Reshaping a minibinder against an LRAT domain-containing protein

The surface this binder covers is a largely hydrophobic patch formed by helices, a strand and neighbouring loops, with charged residues at its rim. It belongs to an LRAT domain-containing protein from Euacanthomorphacea. All structures and binding effects here come from computer prediction, and none is measured.

Target sequence: MDPKKFDAEPGDLIEIDRWMYQHWAIYIGGEEVVNFAPPNGDIALEHPKGQVKREKIWEVVGNDKFKINNLLDDKYQPRERDIIVKDAVRMVGLELPYHLTFCNCEHFVTYIRYGIPESTQCFLRV

Starting binder, 63 residues: MTPFEELEAYLDRRMKENGLSLEEFPPQRDMGLFQFKKMIAKGAYTLEEAKKKADELVEQLKQ

This is the structural model for those sequences.
């Protein structure tokens, strides 16, 4: 196996291609990620809350394609890597509202990496 | 005072009343407020429902 395939650094965002949608996680080192998702990943898409979980990256990725994608680095300064990891870990276990289009895994990771509490970071069309 | 300002003030007051330092929980407070405000804006929550969710967040932080 080629160890060069996985060269993420703590604080990097991981984009996972679930074929019909993208899942996002924050790499925290040690082959672990923090991510925000409904319990069990039910395909019903009607999940009133999600939970922040610390998981092994290979269990989250499974057989899906993935890449490092720090998607907003060209617009915003990322926070320091140790701060990103610290805040991600501090959120583990928290339950928050989950909504597929408004309060999802992508909003979680972009908040933690970029620290933008402003409403203007919303990726929804006006 | 807007509903968003009222919600933020409510959460901050509830955290103080429960002995939680606003400076110890910035990611949890900020992310929670972001999500509750989006739920109000979408029409999924009334302000009263968002306050109930804010109370639930405070209970989680006490643990």
């Amino acid at each position: 196996m080629d160890p060069k395939k996985f060269d993420a650094e703590p604080g990097d965002l991981i984009e996972i291609d679930r074929w019909m949608y993208q899942h996002w996680a924050i790499y925290i080192g040690g082959e672990e990620v923090v991510n925000f998702a409904p319990p069990n990943g039910d395909i019903a898409l009607e999940h009133p809350k999600g939970q922040v979980k610390r998981e092994k990256i290979w269990e989250v990725v499974g057989n899906d394609k993935f890449k490092i994608n720090n998607l907003l680095d060209d617009k915003y300064q990322p926070r320091e890597r140790d701060i990103i990891v610290k805040d991600a870990v501090r959120m583990v276990g928290l339950e928050l509202p989950y909504h597929l289009t408004f309060c999802n895994c992508e909003h979680f990771v972009t908040y933690i990496r970029y620290g933008i509490p402003e409403s203007t970071q919303c990726f929804l069309r006006v | 005072m807007t509903p968003f300002e009222e919600l933020e003030a409510y959460l901050d007051r509830r955290m103080k009343e429960n002995g939680l330092s606003l400076e110890e929980f910035p990611p949890q407070r900020d992310m929670g407020l972001f999500q509750f405000k989006k739920m109000i804006a979408k029409g999924a929550y009334t302000l009263e429902e968002a306050k109930k969710k804010a109370d639930e967040l405070v209970e989680q932080l006490k643990q």

The binder's second helix lies across the patch, with M31 among the target's M91, L96, H107, F108 and Y111, while its third helix meets the target's strand at L94 and E95. Each candidate mutates the binder and is compared with the parent, the best design so far.

1. F25L with L61K is tried; predicted binding drops sharply. In the parent, loop residue F25 only grazes the target's R90, and L61, in the third helix, only grazes the target's L94. The candidate has no reliable docked arrangement, and such marginal contacts do not explain the loss. Both mutations are discarded.

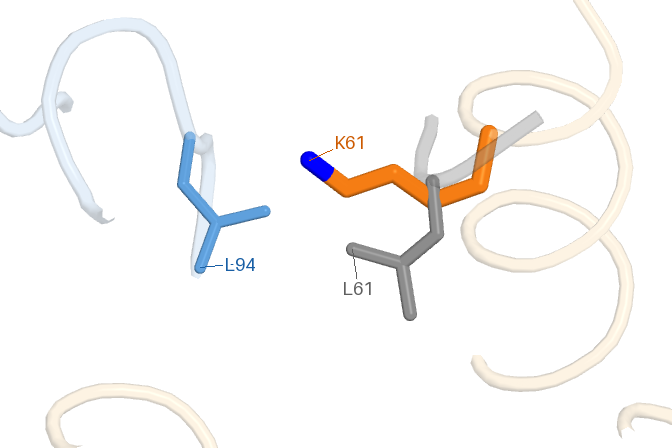
L61K, overlaid on the parent's pose, near the target's L94, with the old side chain gray, the new one orange and target residues blue. The close-ups each come from a single predicted structure, whose polar contacts are dashed; some don't hold up in repeat predictions, and the text doesn't count them.

2. Introducing Q28D and M31F is expected to lower binding. Q28 hydrogen-bonds to the backbone of the target's R90 and rests against its M91 and L94, beside the pocket holding M31. Aspartate is shorter and charged, so it may suit that greasy spot poorly, but the model cannot place this candidate with confidence and neither mutation is isolated. The parent stays.

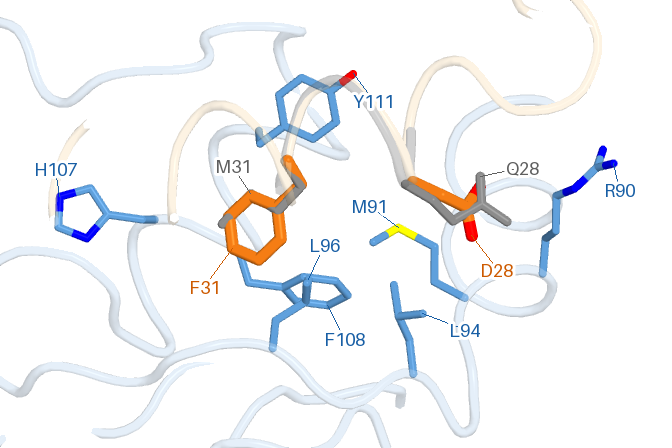
Q28D and M31F with the target's R90, M91, L94, L96, H107, F108 and Y111.

3. Q28H is worth a look: it leaves modelled binding about where it was. Histidine keeps the hydrogen bond to the target's R90 backbone and the packing against M91 and L94, while small contacts come and go elsewhere. It apparently does the same job as glutamine, and is not adopted.

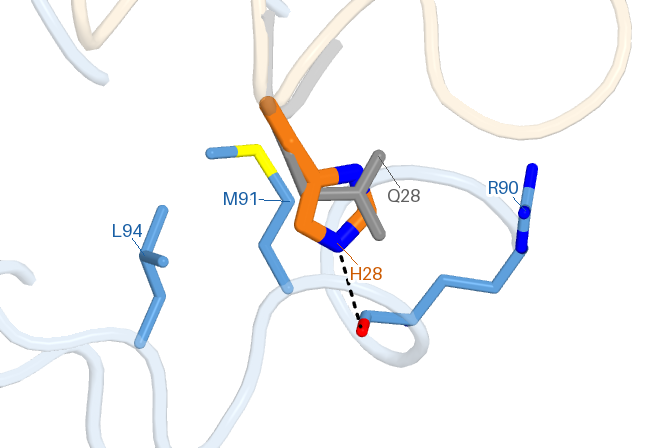
Q28H with the target's R90, M91 and L94.

4. The E24Q and Q35E candidate, set against the parent, is a weaker predicted binder. Loop residue E24 bonds to the target's R90 through its backbone, while Q35, in the second helix, lies on the target's L96, P97 and C103 and hydrogen-bonds to the P97 backbone. Glutamate cannot donate such a bond, but with the new pose uncertain, the cause remains open. Neither mutation is kept.

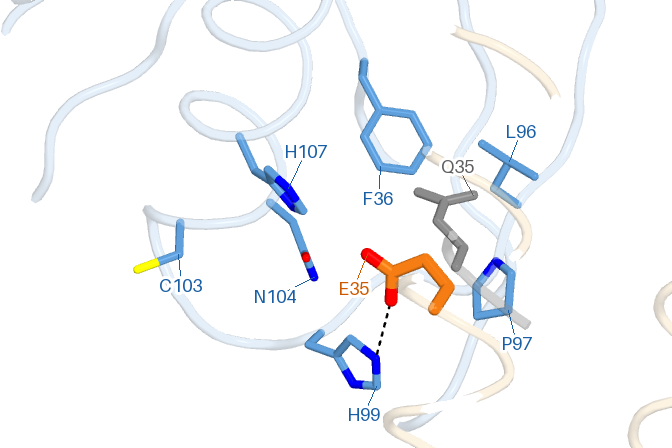
Q35E with the target's F36, L96, P97, H99, C103, N104 and H107.

5. With M31F and K38Q, predicted binding improves. F31 keeps the methionine's partners and also reaches the target's F36, as befits a ring in an aromatic pocket. Further along the helix, Q38 trades lysine's packing on the target's F102 for a hydrogen bond to its backbone. Either could supply the gain, and this candidate becomes the parent. It also suggests that Q28D was the liability in candidate 2.

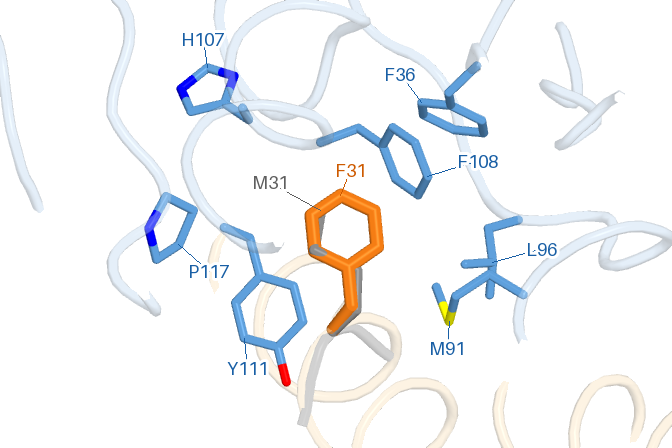
M31F with the target's F36, M91, L96, H107, F108, Y111 and P117.

6. Q35E with L61V is tried; binding holds steady, per the model. E35 gives up the bond to the target's P97 backbone but keeps its packing and adds the target's F36. V61 skims the target's L94, as leucine did. The lost hydrogen bond therefore seems dispensable in this background. The parent is unchanged.

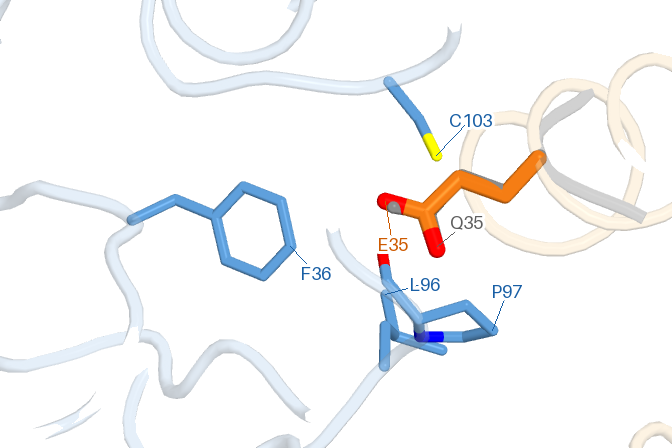
Q35E with the target's F36, L96, P97 and C103.

7. Introducing K42F and Q60R is predicted to lower binding. F42, late in the second helix, touches the target's H99 as well as F102. R60 forms a salt bridge with the target's E95, but loses glutamine's bond to the E95 backbone and its packing on L94 and E95. That may be a poor exchange, since exposed salt bridges often contribute little, though F42 could also be responsible. Both are dropped.

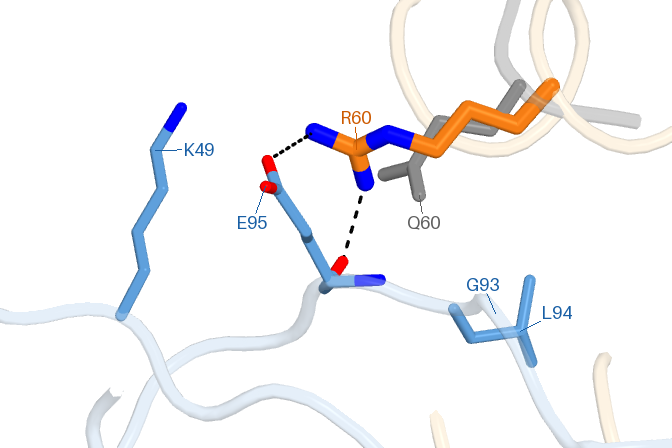
Q60R with the target's K49, G93, L94 and E95.

8. F25N with P27L merits a look: it makes little difference to computed binding. N25 has no lasting contact with the target. L27, early in the second helix, keeps proline's contacts with the target's D87 and M91 and swaps R90 for Y111. This edge appears tolerant, and the parent stays.

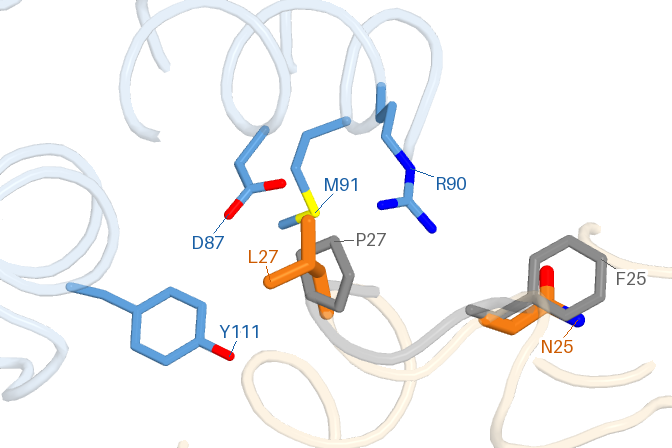
F25N and P27L with the target's D87, R90, M91 and Y111.

9. The D30L candidate, compared with the parent, is a weaker binder in the model. Both side chains lie against the target's Y111, so the contacts do not explain the drop. Perhaps this position needs a polar group facing water or the tyrosine hydroxyl. D30 is retained.

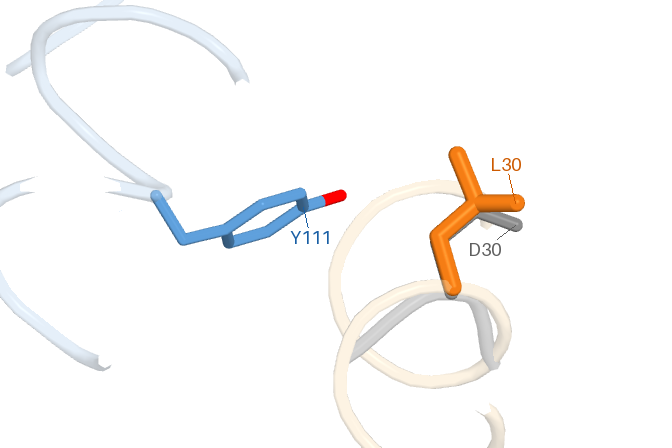
D30L with the target's Y111.

10. With F31W and Q35Y, predicted binding suffers badly. W31 stays in the pocket, gaining the target's C103 but losing Y111. Y35 loses the target's L96 and the bond to the P97 backbone, and the binder's F36, M39 and Q60 also shed contacts. Larger rings on adjacent helical turns plausibly prop the helix away from the surface. The candidate is set aside.

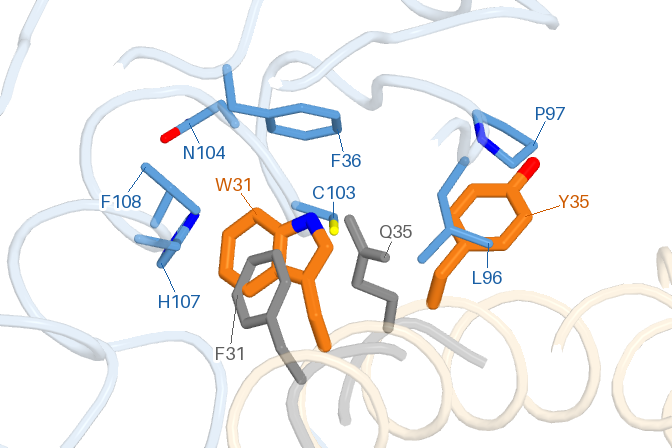
F31W and Q35Y with the target's F36, L96, P97, C103, N104, H107 and F108.

11. F34L with L57N is tried; modelled binding falls steeply. In the parent, F34 covers the target's H107 and P117, and L57 reaches the target's L94 from the third helix. No dependable pose emerges for the candidate. Losing an aromatic ring or making a hydrophobic helix position polar could each be costly, and neither change is kept.

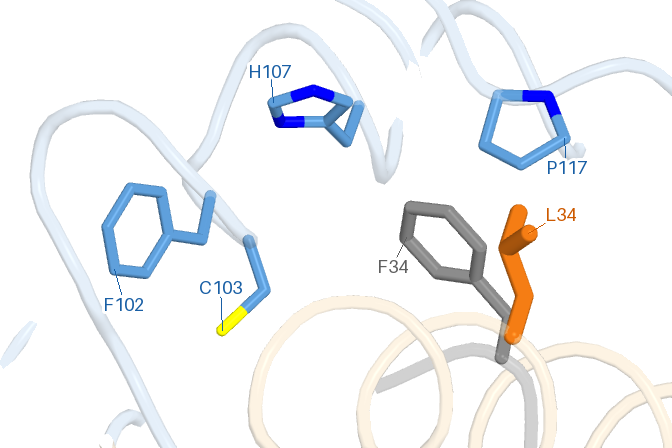
F34L, overlaid on the parent's pose, with the target's F102, C103, H107 and P117.

12. Introducing P26R is expected to leave binding intact. At the start of the second helix, arginine merely brushes the target's R90 and Y111, as proline does. The binder's E23 gains a backbone hydrogen bond to R90, while M39 and Q60 lose some packing. The position seems peripheral, and P26 stays.

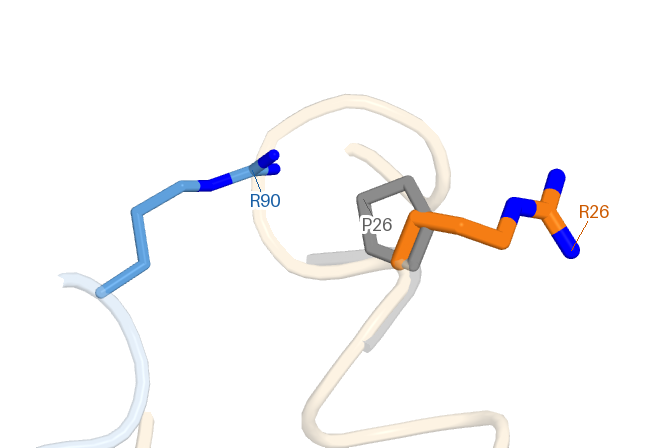
P26R with the target's R90.

13. F31W on its own is worth a look: it impairs predicted binding. Tryptophan touches the same target residues as phenylalanine, so the contacts give no reason, though the larger ring may fit less comfortably. The loss is smaller than in candidate 10, implying that Q35Y added to the damage there. F31 remains.

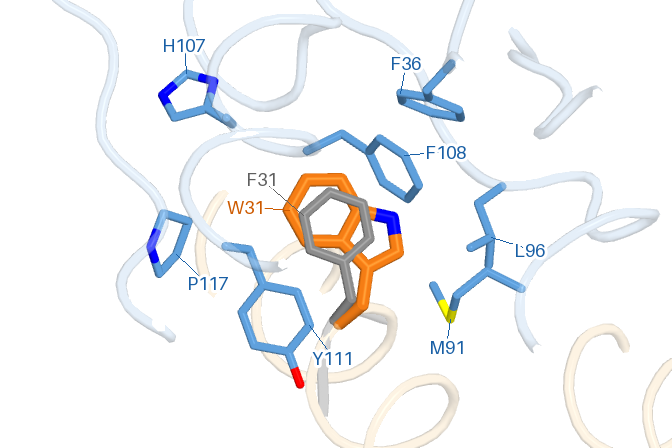
F31W with the target's F36, M91, L96, H107, F108, Y111 and P117.

14. The D30N candidate is computed to bind about as well as the parent. Asparagine still rests on the target's Y111. Taken with D30L, this suggests that polarity matters here more than negative charge. The parent is unchanged.

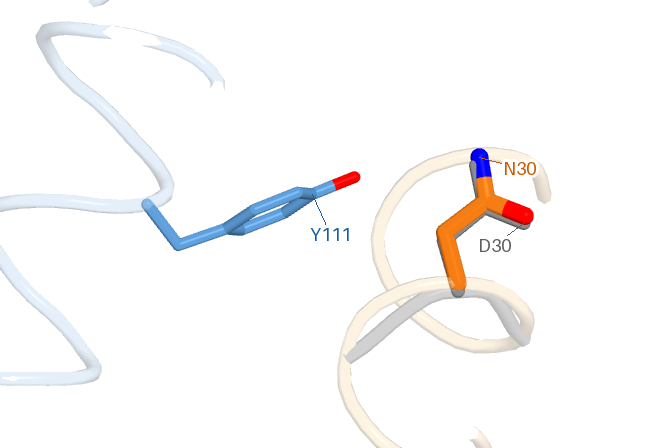
D30N with the target's Y111.

15. As for Q35A, predicted binding improves greatly. Alanine touches only the target's P97 and gives up the backbone hydrogen bond. Around it, however, the binder's F31 and F34 gain the target's C103 and the binder's F36 gains L96, although M39 loses C103. A small, helix-favoring residue probably lets these rings settle closer, consistent with glutamate offering no gain and tyrosine appearing harmful. This candidate becomes the parent.

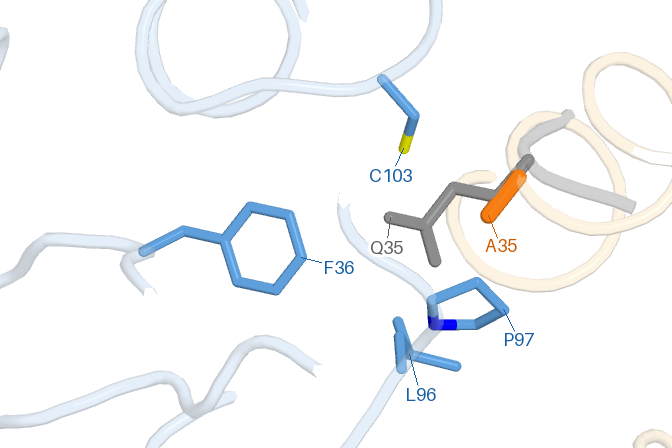
Q35A with the target's F36, L96, P97 and C103.

16. K42S is tried; binding rises, per the model. Serine keeps the contact with the target's F102 and adds H99. Phenylalanine reached the same residues in candidate 7, so the added contact may matter less than having a short, uncharged side chain beside this loop. The mutation is kept.

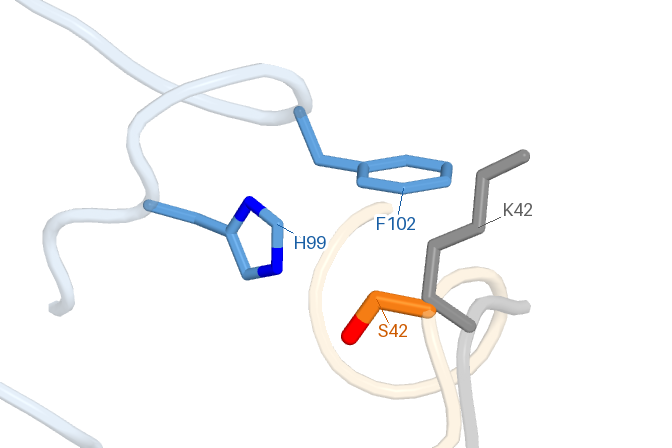
K42S with the target's H99 and F102.

The best design overall carries M31F, Q35A, K38Q and K42S. Its interface is modelled with confidence, and its predicted binding is far better than that of the starting binder.

Final sequence: MTPFEELEAYLDRRMKENGLSLEEFPPQRDFGLFAFKQMIASGAYTLEEAKKKADELVEQLKQ

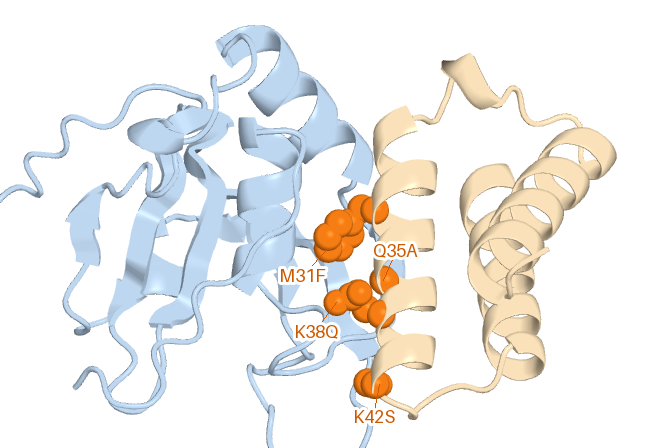
The final complex, with the target pale blue, the binder pale orange and side chains that differ from the start shown as orange spheres.

For this target, the predictions favor a closely seated helix with phenylalanine at binder position 31, in the pocket lined by the target's F36, M91, L96, C103, H107, F108 and Y111. The binder's F34 and F36 extend that hydrophobic cover, and alanine at 35 appears to give them room. Around this core, they favor polar residues: glutamine or histidine at 28 for the target's R90 backbone, aspartate or asparagine at 30 beside its Y111, and serine at 42 by its H99 and F102. The binder's Q38 and Q60 bond to the target's backbone at F102 and E95, though neither is tested alone.

The predictions argue against tryptophan at 31, leucine at 30 and probably tyrosine at 35 and aspartate at 28. The pairs F25L with L61K, F34L with L57N, K42F with Q60R and E24Q with Q35E are also disfavored, without showing which member is at fault.